# Designing a minibinder for a Bacillaceae glyoxalase superfamily protein

Our target is a Bacillaceae member of the glyoxalase/bleomycin resistance protein/dioxygenase superfamily.

Here is the target sequence: MFKFHHIGLACKNLEKEIKMHEKLNYFRESQIFEDANQKIKGVFMKNGEFRIELLEALNKDSPINNYLKKGIRMYHQCFTTENLDVAIKFLINEGAVLVAEPIEAVAFNKRKIAFLYLRTQMLIELIEE

And here is our starting minibinder: SMKASDAFSPKTLKLLRAIFDDNYNPEEAPEGETVDESFEDEAEFILDALLFAGYTYEQIKRF

Predicted starting complex, target first:
Amino acid sequence: MFKFHHIGLACKNLEKEIKMHEKLNYFRESQIFEDANQKIKGVFMKNGEFRIELLEALNKDSPINNYLKKGIRMYHQCFTTENLDVAIKFLINEGAVLVAEPIEAVAFNKRKIAFLYLRTQMLIELIEE
Amino acid sequence: SMKASDAFSPKTLKLLRAIFDDNYNPEEAPEGETVDESFEDEAEFILDALLFAGYTYEQIKRF
Repeated sequence: MFKFHHIGLACKNLEKEIKMHEKLNYFRESQIFEDANQKIKGVFMKNGEFRIELLEALNKDSPINNYLKKGIRMYHQCFTTENLDVAIKFLINEGAVLVAEPIEAVAFNKRKIAFLYLRTQMLIELIEE
Repeated sequence: SMKASDAFSPKTLKLLRAIFDDNYNPEEAPEGETVDESFEDEAEFILDALLFAGYTYEQIKRF
């Protein structure tokens, strides 16, 4: 039902972080993307089956700065699922909270995404295949 | 400035609060109840992730 996709990582400097993760045998999987509305830029990197999404604030107003100030770096896991509605129903039955309606995500070629807060207080993202 | 918890619907906040705090009873919570600072920090954490993912405040509030 769930296949690992990525871990989201907030960082202070995307270029330096890319270079550091290359030394850890990660390779860039995507071009650097920017989103002026969300005030972020980012990149996907992969080492084998392990994928990370690195995110940097474009300016001081980015919500990423709140994470960095609090010492948070790894802020969510993301999984793909074949049927988003089925996966959401399953997790709600396990005590999770769907925190907003599913939307089409531009970052994933308009595939549907959802965010759930697990009963164990862990935030996860789902992407419909 | 606006509090992060204000971005969520009352229904969503009650459900999240119930996970966050074992002593919280959503059936007995008064209307307009002030949320504590630790839950407000958690609400901000969740809100920021939604905004990163491309959610708008309207999409979050309506739910």

Every structure and binding effect you will meet here is a computed prediction, not an experimental measurement.

## 1. A49D

We begin on the binder's second helix with A49D. Ala49 rests against the target's Tyr75, and its backbone hydrogen-bonds to Tyr67.

In this variant, predicted recognition of the target is far poorer. No reliable bound arrangement emerges, probably because a larger, charged group is costly to bury among aromatic rings. The starting sequence remains our working design.

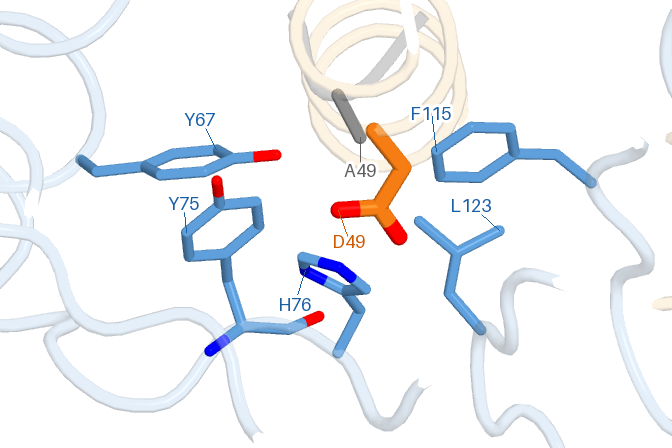
A49D overlaid on the earlier pose, with the old side chain gray, the new one orange, and target residues including Tyr67 and Tyr75 blue. Here and below, any dashes link polar atoms that lie close in one sampled model; some don't hold up in repeat predictions, and the text doesn't count them.

## 2. D48F

Next door, we try D48F. Asp48 touches the target's Pro63 and Tyr67 and hydrogen-bonds to Asn66.

Against the working design, this candidate is predicted to be worse. Its placement is uncertain, but phenylalanine's side chain cannot make that hydrogen bond, which may explain the loss.

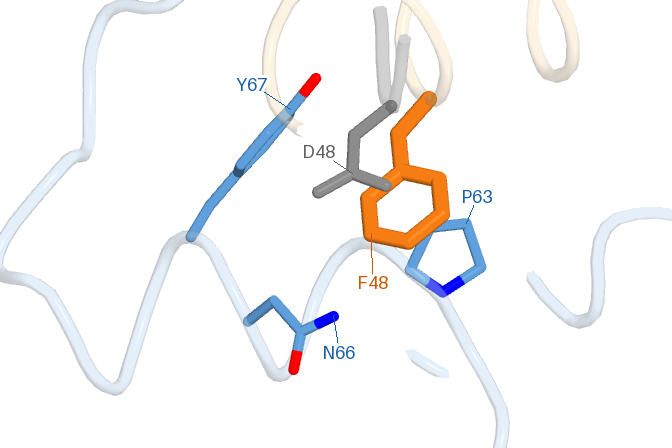
D48F beside target residues Pro63, Asn66 and Tyr67.

## 3. L16Y

Now to the first helix for L16Y. Leu16 lies against the target's Val97, Val99 and Tyr117.

Predicted affinity following this swap decreases sharply. We get no trustworthy pose, and a plausible reading is that tyrosine is too bulky for the space.

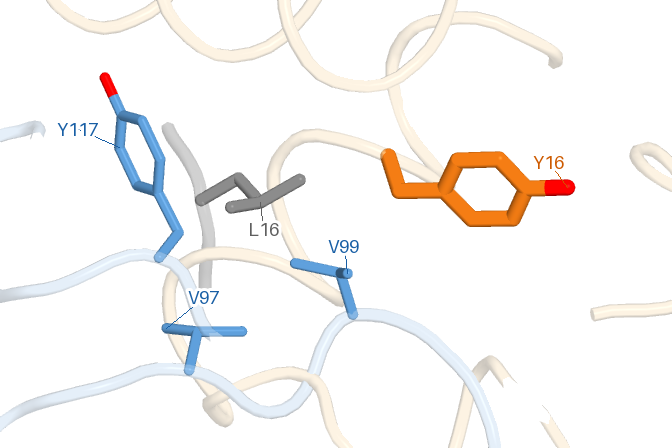
L16Y overlaid on the earlier pose, near target residues Val97, Val99 and Tyr117.

## 4. F45G

F45G takes us back to the second helix. Phe45 nestles among the target's Tyr67, Ile72, Tyr75 and Leu123, with a backbone hydrogen bond to Tyr67.

If we introduce glycine, the computed verdict is severe impairment, with no dependable pose. Removing the ring probably leaves a gap, and glycine may also loosen the helix.

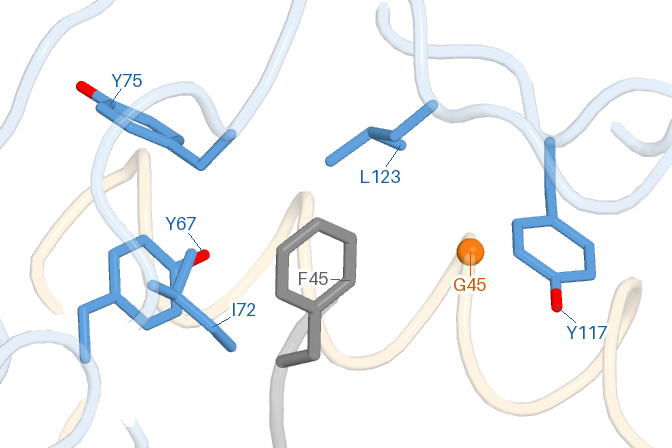
F45G overlaid on the earlier pose, among target residues Tyr67, Ile72, Tyr75 and Leu123.

## 5. L15K

Consider L15K, on the first helix, where Leu15 contacts the target's Val97.

Note that this swap greatly improves predicted affinity, so it enters the working design. Lys15 still touches Val97, while the binder's Asn23 gains a hydrogen bond to the target's Arg119 backbone and contact with Gln121. Lysine's long stem may preserve the packing while its charge faces water, and the helix may settle a little differently.

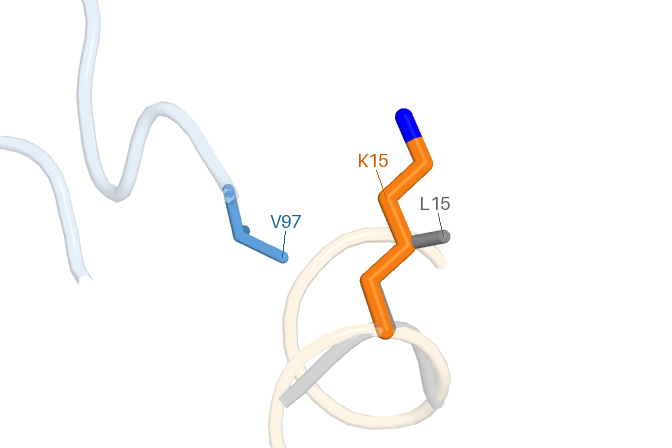
L15K next to target residue Val97.

## 6. F45D

With F45D, we put a carboxylate where the binder's ring meets the target's Tyr67, Ile72, Tyr75 and Leu123.

The swap renders the binder far less sticky in the prediction. It cannot be placed with confidence, likely because a short, charged side chain is a poor substitute for a ring in this oily patch.

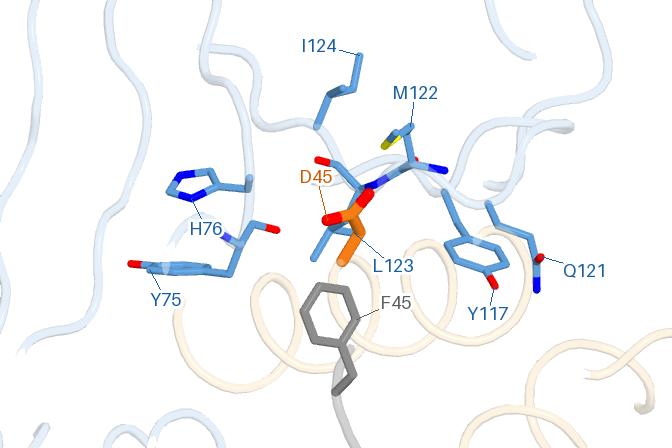
F45D overlaid on the earlier pose, near target residues Tyr75, Tyr117 and Leu123.

## 7. L16V

Our next candidate is L16V. In the working design, Leu16 reaches from the first helix to the target's Val97 and Tyr117.

With valine, modelled recognition is better, and we carry it forward alongside L15K. Val16 keeps only the Tyr117 contact, so the contacts alone don't explain the gain. Recalling tyrosine, we might infer that a compact residue fits more comfortably here.

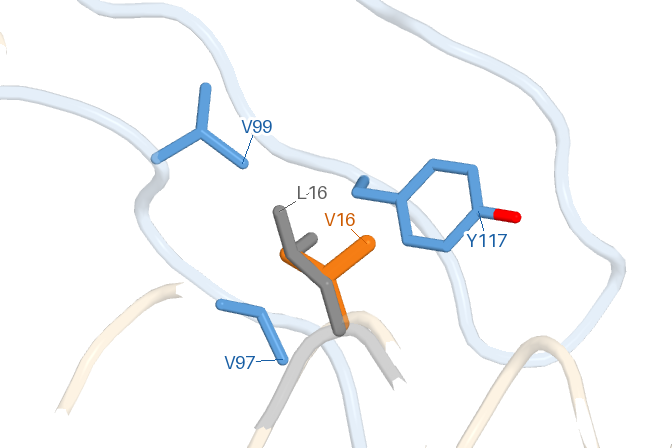
L16V with target residues Val97, Val99 and Tyr117.

## 8. I19V

One helical turn along, we try I19V. Ile19 sits against the target's Val97, Tyr117, Leu118 and Arg119.

Compared with the working design, the prediction is about equivalent, and we keep isoleucine. Val19 retains Tyr117 and Arg119 as partners, suggesting that the lost contacts add little.

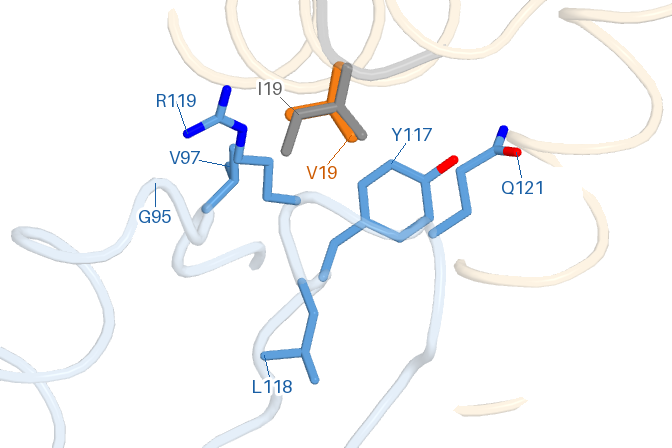
I19V facing target residues Val97, Tyr117, Leu118 and Arg119.

## 9. Y55F

Y55F removes a hydroxyl in the loop after the second helix. Tyr55 touches the target's Ala100, Glu101, Ile103, Ile113 and Phe115, and hydrogen-bonds to the Glu101 backbone.

Expected affinity is roughly maintained, and the working design stays put. Phe55 keeps the nonpolar contacts but lets go of Glu101. The binder's Arg62 also loses its salt bridge to that residue, and its Glu44 stops packing against the target's Asn66. The ring seems to be what counts.

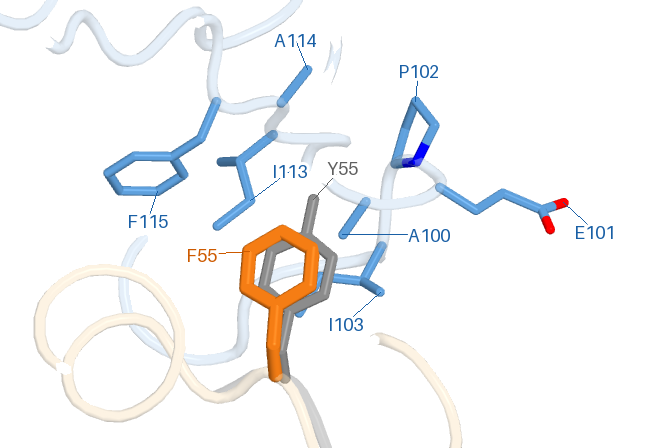
Y55F among target residues Ala100, Glu101, Ile103, Ile113 and Phe115.

## 10. F8V

What about F8V? Phe8, in a binder loop, only grazes the target's Val99.

If we make this swap, the predicted verdict is a large impairment. Val8 has no consistent target contact, but losing so faint a touch hardly explains the result. Perhaps the ring supports the binder's own fold.

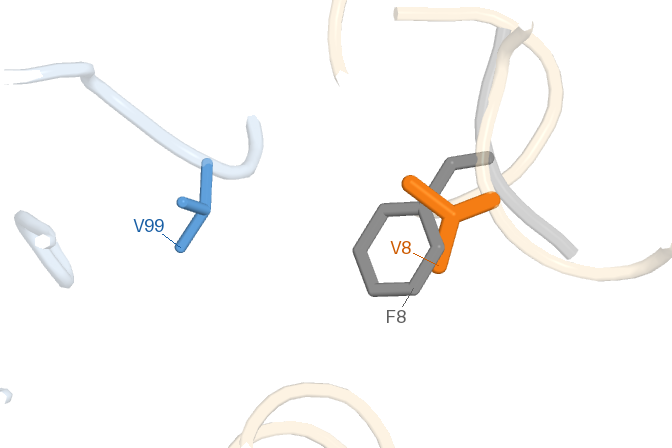
F8V near target residue Val99.

## 11. E42I

On the second helix we try E42I. Glu42 leans on the target's Tyr117 and hydrogen-bonds to both Tyr117 and Gln121.

This swap greatly weakens predicted affinity and leaves the pose unresolved. Isoleucine's side chain cannot accept hydrogen bonds, so it probably leaves those polar partners unsatisfied.

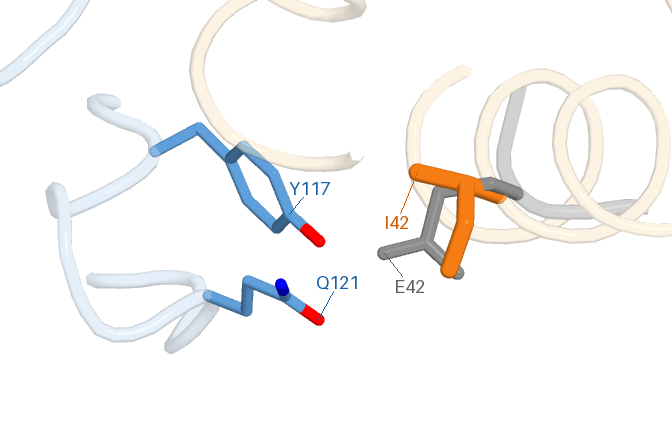
E42I beside target residues Tyr117 and Gln121.

## 12. D41E

D41E lengthens the neighboring acid. Asp41 forms a salt bridge with the target's Lys70.

The swap renders the modelled binder about as sticky as before, so aspartate stays. Glu41 only brushes Lys70, which suggests that this particular bridge contributes little.

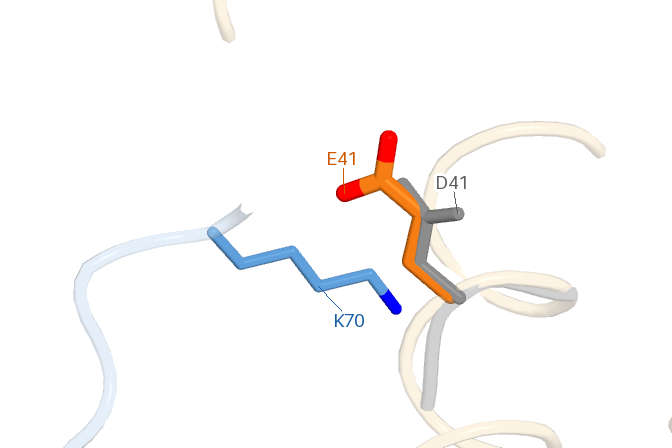
D41E opposite target residue Lys70.

## 13. F45H

Now take F45H, which changes the binder ring lying among the target's Tyr67, Ile72, Tyr75 and Leu123.

In this variant, predicted recognition is essentially intact, and we stay with phenylalanine. His45 keeps only the packing and backbone hydrogen bond with Tyr67. Set beside glycine and aspartate, that suggests a flat ring against Tyr67 is the main requirement.

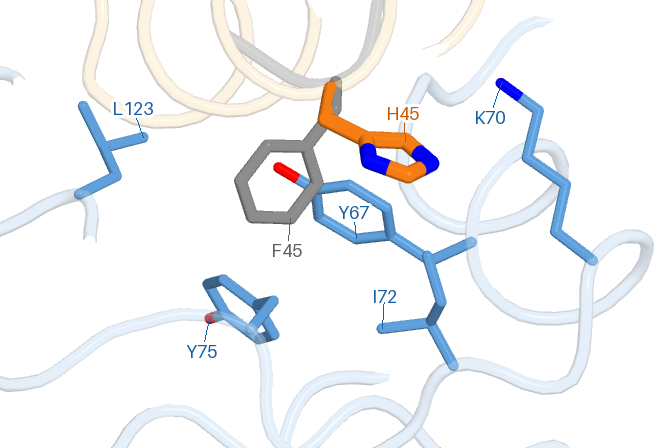
F45H amid target residues Tyr67, Ile72, Tyr75 and Leu123.

## 14. D48F

We revisit D48F, now with Lys15 and Val16 in the binder. Asp48 still meets the target's Pro63 and Tyr67 and hydrogen-bonds to Asn66.

Against this working design, the candidate is computed to be far worse. Again there is no convincing pose, consistent with this spot needing a small polar partner.

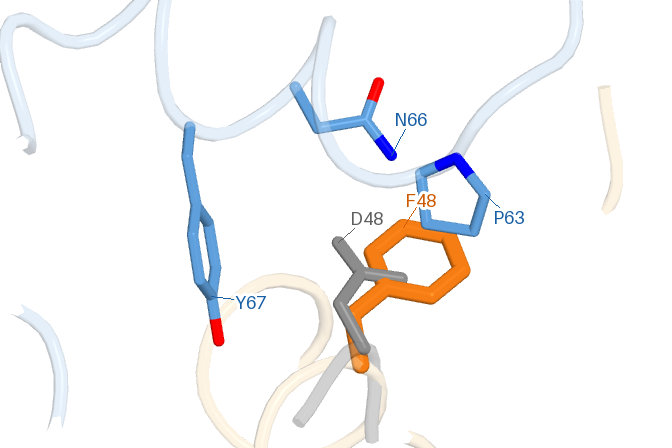
D48F overlaid on the earlier pose, with target residues Pro63, Asn66 and Tyr67.

## 15. L50R

Further along the second helix comes L50R. Leu50 covers the target's Val99, Ala100 and Phe115.

Following this swap, predicted affinity falls steeply, and the binder's position becomes unclear. Arginine likely brings its charge onto a nonpolar surface that cannot compensate for it.

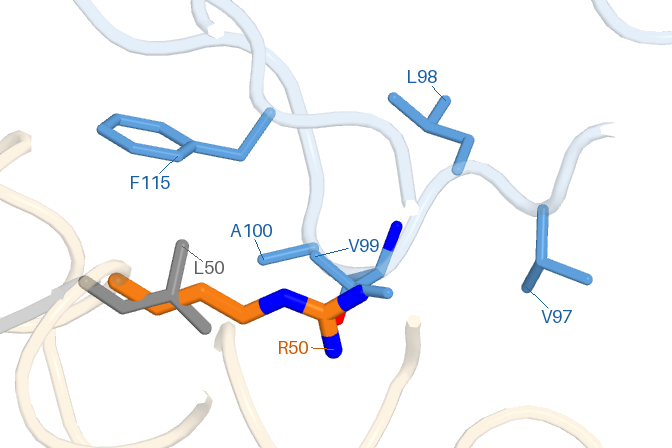
L50R overlaid on the earlier pose, by target residues Val99, Ala100 and Phe115.

## 16. F52M and Y55F

This candidate combines F52M and Y55F. Phe52, on the second helix, contacts the target's Pro63, Ile64, Tyr67 and Tyr75. The binder's Tyr55 occupies the target patch around Ile103 and Phe115, hydrogen-bonding to the Glu101 backbone.

If both go in, the predicted verdict is improvement, and both join the working design. Met52 keeps the old partners, reaches the target's Ile40 and adds a backbone hydrogen bond to Gln38. Phe55 holds its nonpolar contacts, while it and the binder's Arg62 again lose Glu101. Since Y55F alone was neutral, flexible methionine probably supplies the gain, though we never see it alone.

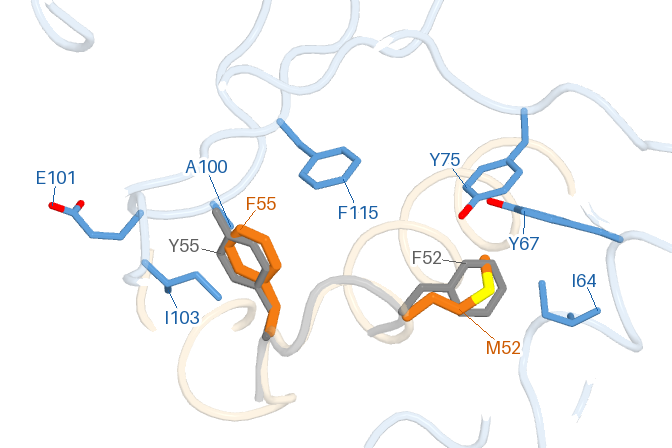
F52M and Y55F with target residues including Ile64, Tyr67, Tyr75, Glu101 and Phe115.

## 17. I46V

I46V trims a side chain on the second helix. Ile46 touches the target's Val99 and Tyr117.

Note that this leaves predicted affinity about as it is, so isoleucine stays. Val46 reaches both partners, which suggests the extra carbon is dispensable.

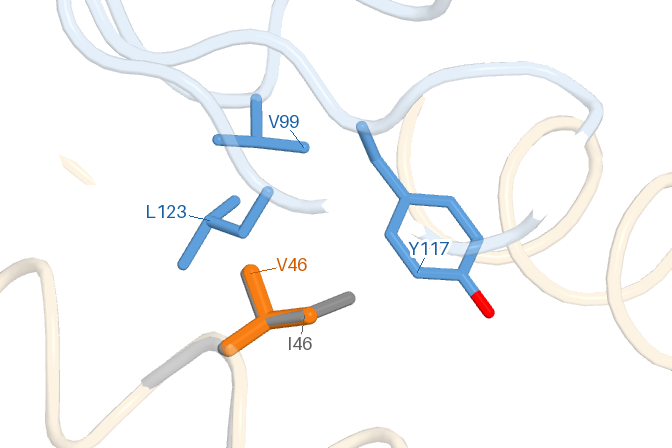
I46V near target residues Val99, Tyr117 and Leu123.

## What this target wants

Our best design carries L15K, L16V, F52M and Y55F, and is predicted to bind far better than the start.

Here is its sequence: SMKASDAFSPKTLKKVRAIFDDNYNPEEAPEGETVDESFEDEAEFILDALLMAGFTYEQIKRF

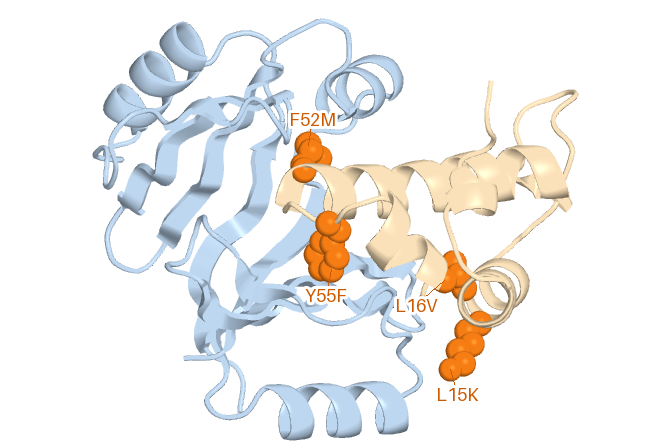
The whole final complex, with the target pale blue, the binder pale orange and the changed side chains as orange spheres.

So what should you take away? The predictions favor a largely nonpolar face on the binder's second helix: a ring at 45, small alanine at 49, leucine at 50 and probably methionine at 52. Together these cover the target's Tyr67, Tyr75, Val99 and Phe115. An aromatic ring at binder position 55 extends that face, with or without a hydroxyl. Alongside it, the predictions favor keeping the binder's Glu42 and Asp48 as hydrogen-bond partners.

On the first helix, they favor lysine at 15 and compact valine at 16. They tolerate valine at binder positions 19 and 46, and either acid at 41.

They argue against aspartate at 45 or 49, arginine at 50, glycine at 45, isoleucine at 42 and bulky rings at 16 or 48. And they favor leaving the binder's Phe8 alone, however little of the target it seems to touch.